# A helical minibinder against a bacterial DUF427 protein

A tryptophan on a β-strand, in the company of several tyrosines, marks the site studied here on a bacterial DUF427 domain-containing protein. No experiment stands behind the structures or binding outcomes that follow; all are predictions.

Target sequence: MNRKIGEARHVGPDMTSRPVLEPTAEHPITVTPTGRHVTVRVNGTVIAETDDALTLKEASYPPVQYIPLADVDGSVLRRSDTTTYCPYKGEANYYSLEFGSGSEGAALDDAIWTYEQPYPAVADIAGRVAFYPDKAEITVA

Starting binder, 93 residues: QKSKFFKNFSEKDEQLVSYYFDNFFNKISKKDSKKAKEFEKEFDDLLEKEDEKGLMKLLKKMIDFLLKNGVISPQILKNSANSALEDLEKQLQ

The predicted pose of the binder on its target:
């Protein structure tokens, strides 16, 4: 069976590029200033704190806080090799959180994502990171 | 525009579905090449039948396999599961 035209083994119907989608009324995306203080904690320890977060709202999904990378405690960040792709926002890169040193340290793999080159619809989130709420406690006050 | 190969998918929907199948076939093949071949045969059969609902069910089955085998995490899936795939699944219901 030929897997190029109309079939998706490795490459579906001649897919030489990633799909790109623009937000629509059926799939809206907005990015607005949060306007409130945001604190991120892991096991009670504050690892990020900012008044300059942006709130990204996408379709019916829960809002996401995008926090300036400069407002995150860089000493606990470790760049990950993980990438994912969103057709609305672009390629996501990840950070892990690492507490302590050496083999005795604690780690939370891929707890943080960022879009280093976000697509135009969400351009304002460039330079910002988001935290998974099941790996970090995010407080918006 | 309408998909060349699917009754209810637009051309963009076809591109999206094809991208995620290819991505998941690649991940599964690295983990378990035998299982990847099983999924590929199922995919080919569903394409011949033009079974769009079956294709979405297969995509979910492949995701379940990736989660079960630790190839992807639930957290990673949330960010990459793409509201677009969920929108398309709702369209077929």
């Amino acid at each position: 069976m030929n897997r190029k035209i109309g079939e998706a083994r490795h490459v579906g119907p001649d897919m030489t590029s990633r799909p790109v989608l623009e937000p629509t009324a059926e799939h809206p995306i907005t990015v607005t200033p949060t306007g409130r203080h945001v604190t991120v904690r892991v096991n009670g320890t504050v690892i990020a704190e900012t008044d300059d977060a942006l709130t990204l709202k996408e379709a019916s999904y829960p809002p996401v806080q995008y926090i300036p990378l400069a407002d995150v405690d860089g000493s606990v960040l470790r760049r990950s090799d993980t990438t994912t792709y969103c057709p609305y926002k672009g390629e996501a890169n990840y950070y892990s959180l690492e507490f302590g040193s050496g083999s005795e340290g604690a780690a939370l793999d891929d707890a943080i994502w960022t879009y280093e080159q976000p697509y135009p619809a969400v351009a304002d989130i460039a330079g910002r990171v988001a935290f998974y709420p099941d790996k970090a406690e995010i407080t918006v006050a | 525009q309408k998909s060349k190969f699917f009754k209810n998918f637009s051309e963009k929907d076809e591109q999206l579905v094809s991208y995620y199948f290819d991505n998941f076939f690649n991940k599964i093949s690295k983990k378990d090449s035998k299982k990847a071949k099983e999924f590929e045969k199922e995919f080919d059969d569903l394409l011949e039948k033009e079974d769009e609902k079956g294709l979405m069910k297969l995509l979910k089955k492949m995701i379940d396999f990736l989660l079960k085998n630790g190839v992807i995490s639930p957290q990673i899936l949330k960010n990459s599961a793409n509201s677009a795939l969920e929108d398309l699944e709702k369209q077929l219901q």

Initially, the binder's first two helices met target Arg3, Pro19 and Tyr85, while its fourth and fifth met Trp113 and nearby aromatic residues. Each trial altered the best design so far, the incumbent.

## Trial 1: S18D, N26E and Q75M

Binder Ser18 and Asn26 had no stable partners; Gln75 hydrogen-bonded to target Tyr132 and Asp134. The changes were predicted to be favorable, and the variant became the incumbent.

Asp18 formed salt bridges with target Arg3 and Arg9, Glu26 met Pro13, and Met75 kept the glutamine's packing without its Asp134 bond. Charge pairing may have helped, although no change was isolated.

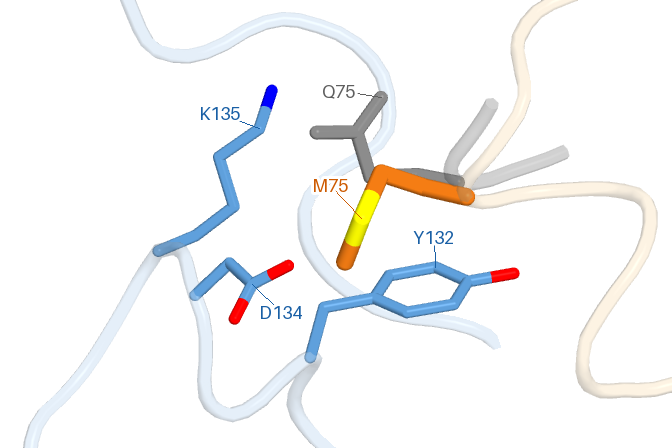
Q75M near target Tyr132 and Asp134, with the old side chain gray, the new orange and target residues blue. These views use one predicted model apiece and draw its polar contacts as dashes; some don't hold up in repeat predictions, and the text doesn't count them.

## Trial 2: K12E, E14Y and D87E

Binder Lys12 hydrogen-bonded to the target's Val20 backbone, and Asp87 to its His27 and Tyr88; Glu14 was free. The predicted consequence was greatly weakened binding.

No reliable complex emerged. Charge reversal at 12 or extra length at 87 could have broken those bonds.

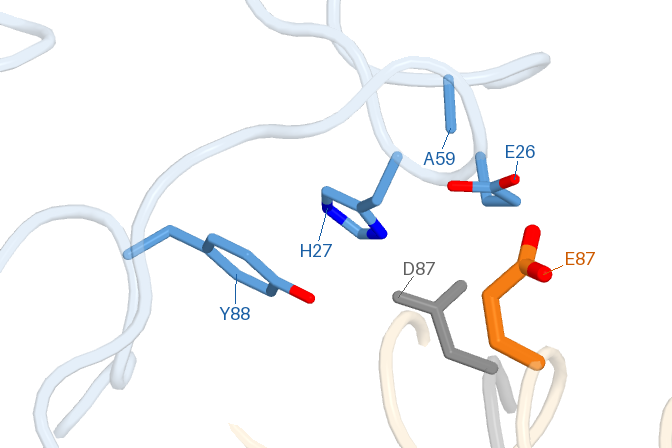
D87E near target His27 and Tyr88.

## Trial 3: D22K and D44A

Binder Asp22 grazed target Val11, and Asp44 had no lasting partner. With both changes in place, predicted binding fell steeply.

The binder could not be placed with confidence, a result these sparse contacts did not explain.

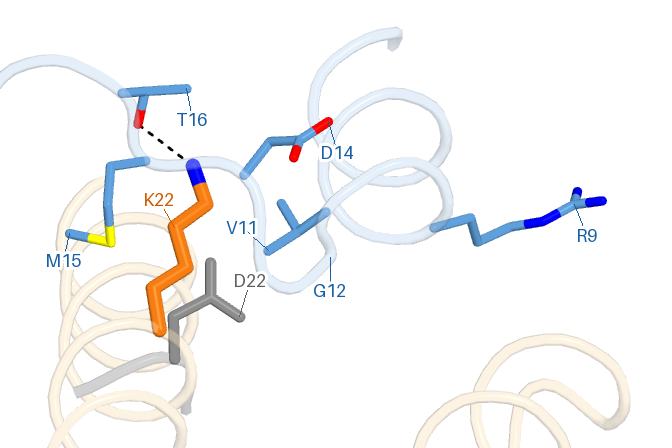
D22K near target Arg9, Val11 and Asp14.

## Trial 4: A81F and S83I

Binder Ala81, in a loop, shared a backbone hydrogen bond with target Tyr85, while Ser83 rested against target Tyr61. The pair was computed to be strongly unfavorable.

The binding geometry was unresolved; the larger side chains may have crowded this close approach.

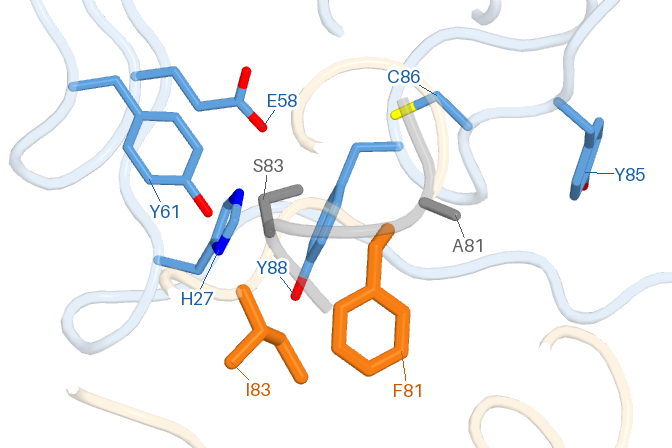
S83I and A81F near target Tyr61 and Tyr85.

## Trial 5: D22S and I76E

Binder Asp22 brushed target Val11, and Ile76 lay against target Thr84 and Tyr94. The modelled consequence was strengthened binding, and both changes were kept.

Ser22 remained peripheral, while Glu76 met target Tyr132. The binder shifted, losing three hydrogen bonds but bringing its Ser80 to target Tyr61 and Lys89. The benefit may have come from this repositioning.

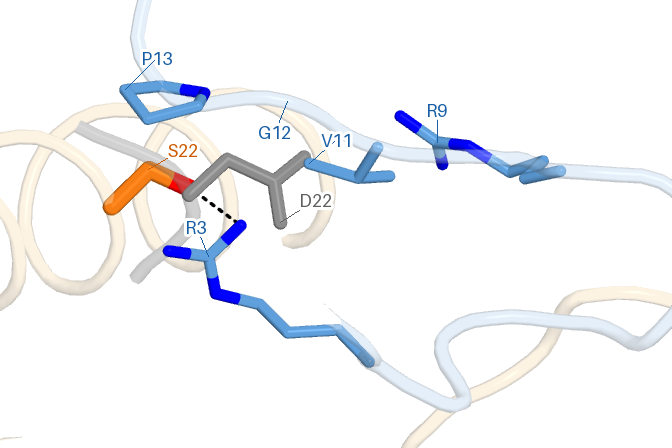
D22S near target Val11 and Gly12.

## Trial 6: E76I and A81G

Binder Glu76 leaned on target Tyr132, and Ala81 skimmed the target around Tyr85. With isoleucine restored and glycine introduced, expected binding dropped sharply.

No dependable pose remained to show which change was responsible.

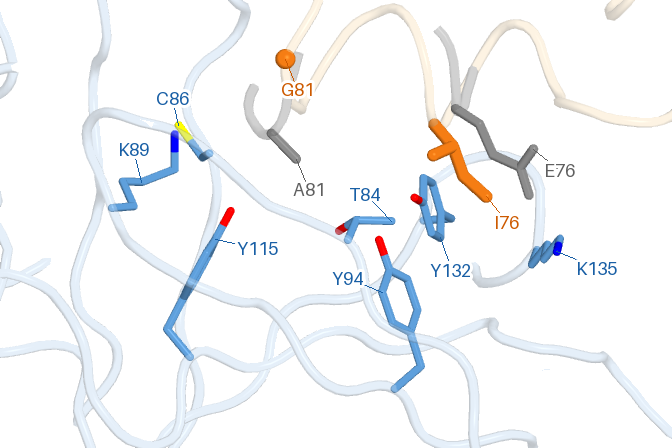
A81G and E76I laid onto the earlier design's pose, near target Cys86, Tyr94 and Tyr132.

## Trial 7: K78Y and A81G

Binder Lys78 only grazed target Tyr61, and Ala81 still had its light contacts. This combination was favorable in the prediction and became the incumbent.

Tyr78 lay against target Tyr61 and hydrogen-bonded to Glu58, using both ring and hydroxyl. The shifted binder also brought Phe6 and Val17 onto target Ile5. Gly81 made little contact, but its acceptance here suggested that the preceding loss involved Ile76 or depended on context.

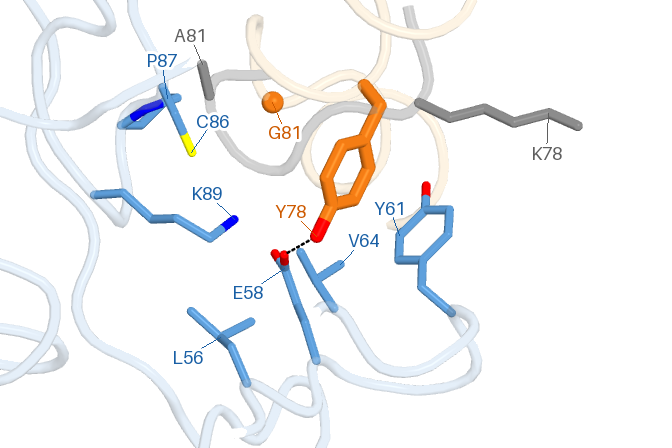
K78Y and A81G near target Glu58, Tyr61 and Cys86, with the old binder laid onto the new pose.

## Trial 8: Q15E, E40F and F43Y

Binder Gln15 hydrogen-bonded to target Ser17, Glu40 touched target Met1, and Phe43 covered target Arg3 and Ile5. The computed consequence was roughly preserved binding, so the incumbent stayed.

Glu15 lost the hydrogen bonds and Tyr43 disengaged. Phe40 reached target Ile5 and Gly6, perhaps compensating.

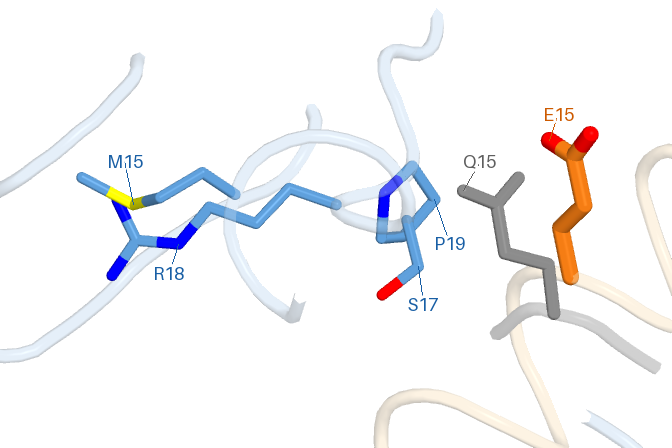
Q15E near target Ser17 and Pro19.

## Trial 9: V17F and N79Q

Binder Val17 touched target Ile5. Asn79 hydrogen-bonded to target Tyr94, Trp113 and Tyr115 and, backbone to backbone, to Cys86. With these changes in place, modelled binding fell markedly.

Phe17 still reached Ile5, but Gln79 kept only the packing against Trp113. One extra methylene probably put the amide out of register with its partners.

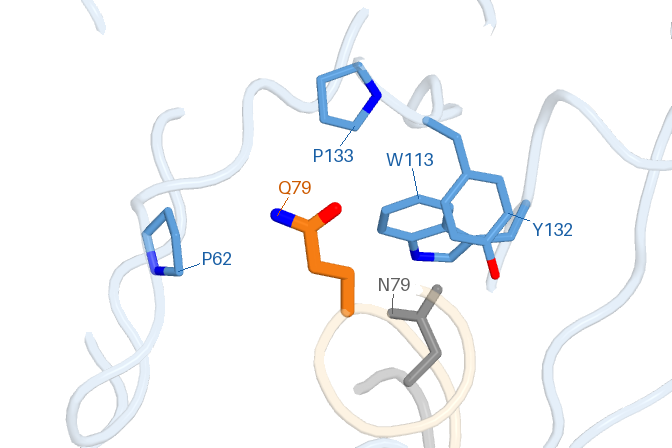
N79Q near target Trp113 and Tyr132, with the old binder laid onto the new pose.

## Trial 10: E11S and Q15L

Binder Glu11 brushed target Pro13, while Gln15 engaged target Met15, Ser17 and Pro19. The prediction for this pair was strongly unfavorable.

Ser11 was free, Leu15 retained only Pro19, and the binder shifted. Leucine's side chain cannot hydrogen-bond, yet Glu15 had lost the same bonds in a tolerated variant, so polarity or the accompanying changes may have mattered.

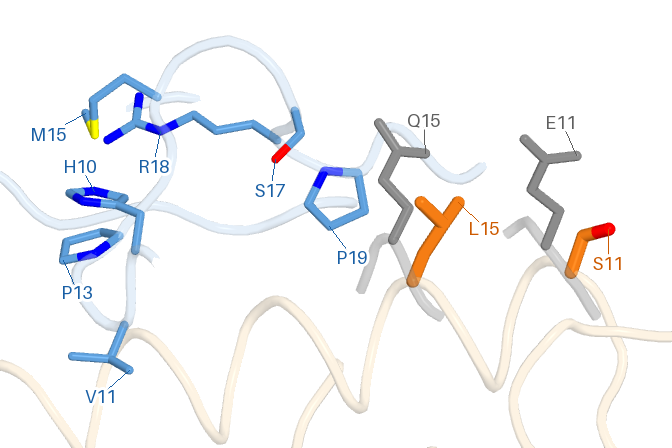
Q15L and E11S near target Pro13, Ser17 and Pro19.

## Trial 11: L47S and Y78L

Binder Leu47 touched target Ile5, and Tyr78 bridged target Glu58 and Tyr61. The expected consequence was much weaker binding.

Neither replacement held a contact. Loss of the tyrosine was a plausible cause, since leucine offers neither ring nor hydroxyl.

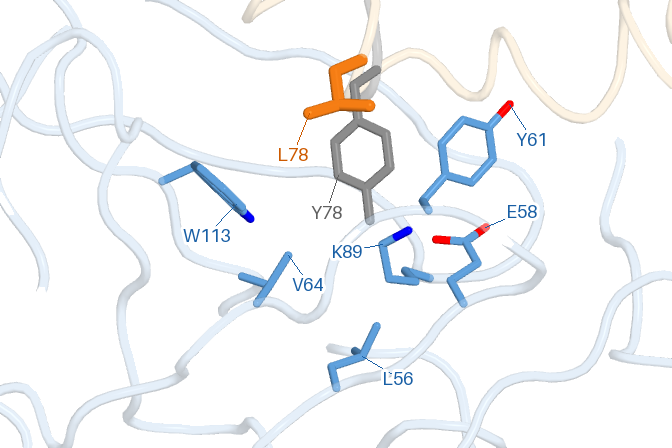
Y78L near target Glu58 and Tyr61.

## Trial 12: D18W, P74M and M75I

Binder Asp18 now contacted target Lys4, Ile5 and Met15. Pro74 grazed target Tyr132, which Met75 covered along with Trp113 and Pro133. With all three replaced, predicted binding plunged.

No trustworthy arrangement was found. Bulk at 18 or β-branching at 75 might have disturbed the fit.

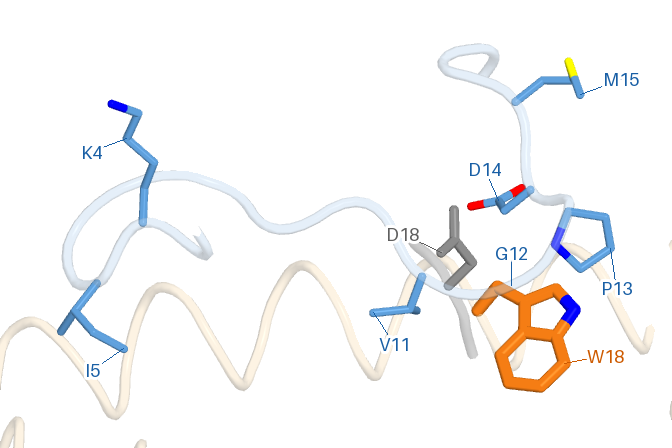
D18W near target Lys4, Ile5 and Met15.

## Trial 13: D44E and E76D

Binder Asp44 was unengaged; Glu76 now lay on target Thr84 and Tyr94, near the like charge of Asp110. The changes were modelled as highly unfavorable.

Glu44 stayed free, while Asp76 hydrogen-bonded to target Tyr132. Binder Tyr78 lost its bond to Glu58, and Asn79 those to Cys86 and Tyr94. The shorter acid may have gained its partner at its neighbors' expense.

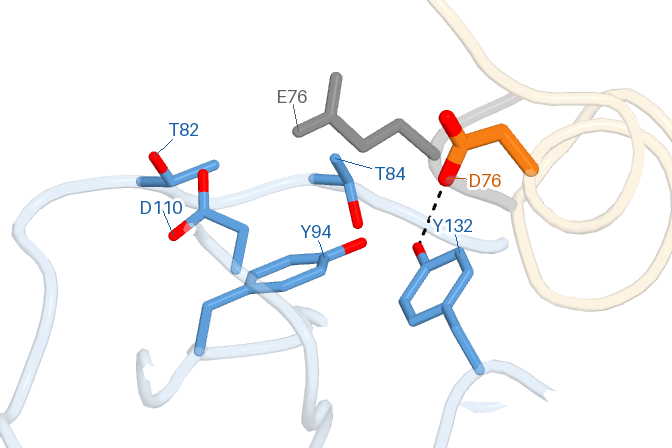
E76D near target Tyr94, Asp110 and Tyr132.

## Trial 14: D18N, P74A and N82Y

Binder Asp18 hydrogen-bonded to the target's Ile5 backbone; Pro74 and Asn82 skimmed target Tyr132 and Tyr61, respectively. The predicted consequence was essentially preserved binding, and the incumbent remained.

Asn18 moved to target His10 and Val11, while Ala74 and Tyr82 stayed marginal. A charge at 18 thus appeared dispensable here.

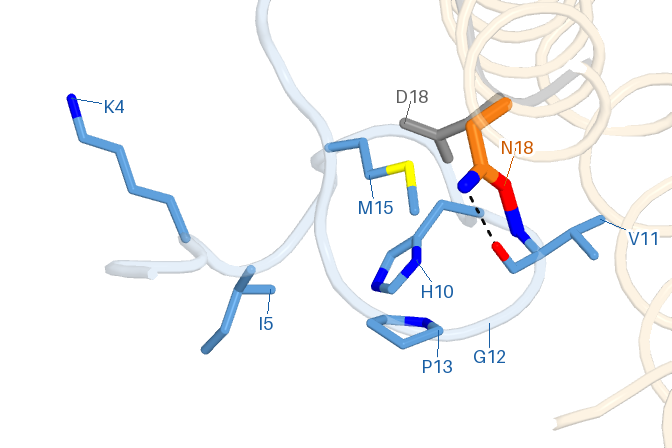
D18N near target Ile5, His10 and Val11.

## Trial 15: E40V and S83Y

Binder Glu40 and Ser83 touched target Met1 and Tyr61, respectively. With valine and tyrosine in place, computed binding fell substantially.

Val40 met target Ile5, and Tyr83 made extensive contacts, including hydrogen bonds to target Glu58 and Lys89. However, binder Phe6 and Val17 left Ile5. Accommodating the ring may have displaced the binder.

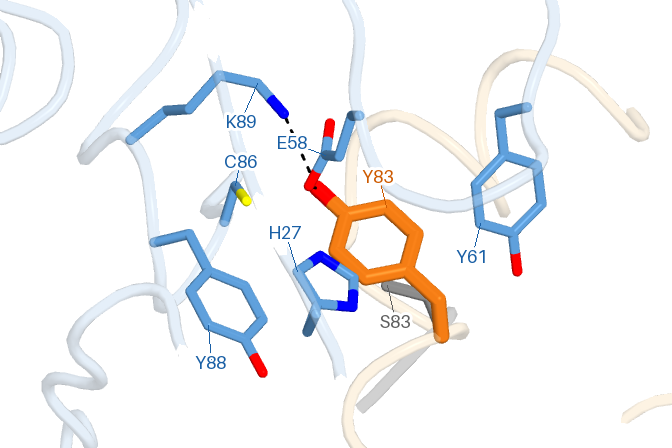
S83Y near target Glu58, Tyr61 and Lys89.

## Trial 16: E40Q, F43L and L47G

These second-helix binder residues together covered target Met1, Arg3 and Ile5. The changes had no appreciable predicted effect and were not kept.

Leu43 met target Gly6, while Gln40 and Gly47 lacked partners, suggesting that this helix's contacts contributed little.

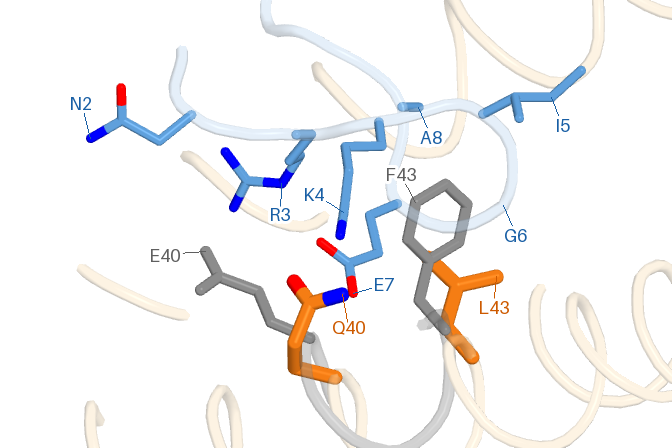
F43L and E40Q near target Arg3, Ile5 and Gly6.

## Trial 17: E11D, L47S and M75L

Binder Glu11 grazed target Pro13, Leu47 touched target Ile5, and Met75 lay against target Trp113, Tyr132 and Pro133. The modelled consequence was broadly preserved binding, leaving the incumbent in place.

Asp11 and Ser47 were free, while Leu75 met target Tyr94, Trp113 and Tyr132. Tolerance of L47S pointed to Y78L as the likelier liability in trial 11. Tyr78 lost its Glu58 bond here, so its ring may have mattered more than its hydroxyl.

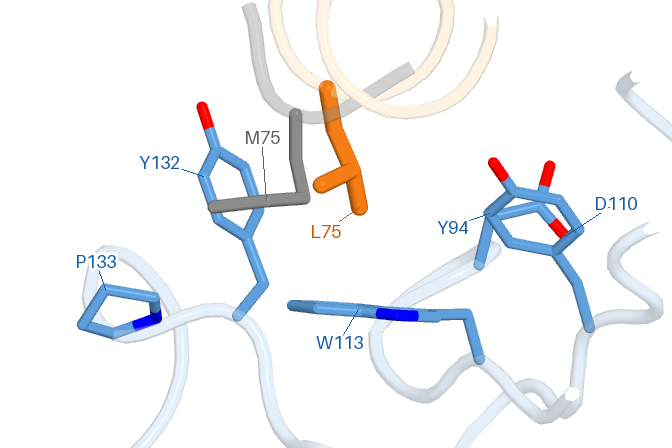
M75L near target Tyr94, Trp113 and Tyr132.

## What the target favored

The best design came from trial 7 and carried S18D, D22S, N26E, Q75M, I76E, K78Y and A81G. It was predicted to bind far better than the start, through a confidently modelled interface.

Final binder: QKSKFFKNFSEKDEQLVDYYFSNFFEKISKKDSKKAKEFEKEFDDLLEKEDEKGLMKLLKKMIDFLLKNGVISPMELYNSGNSALEDLEKQLQ

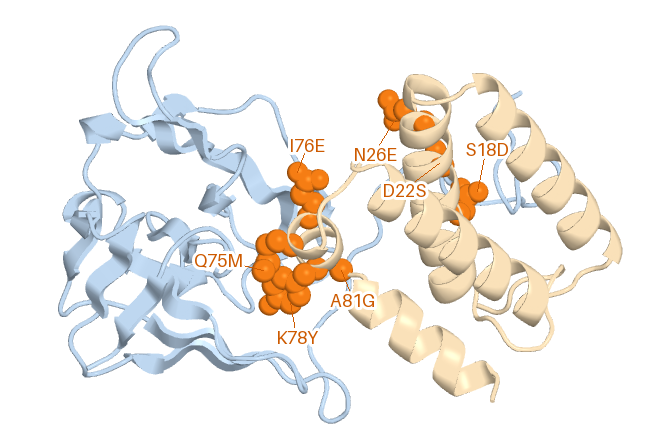
The final complex, with the target pale blue, the binder pale orange and side chains differing from the start as orange spheres.

Because changes came in groups, preferences at single positions remain inferences. The predictions favored an interface carried by the binder's fourth helix: an aromatic ring at 78 against target Tyr61, asparagine at 79 among target Tyr94, Trp113 and Tyr115, methionine or leucine at 75, and glutamate at 76. On the first helix they favored polar residues at 15 and 18, whereas the second helix's contacts appeared replaceable.

They disfavored variants with bulk at binder positions 18, 81 or 83, leucine at 15 or 78, or isoleucine at 76. Even one methylene, added at 79 or removed at 76, accompanied a large predicted loss.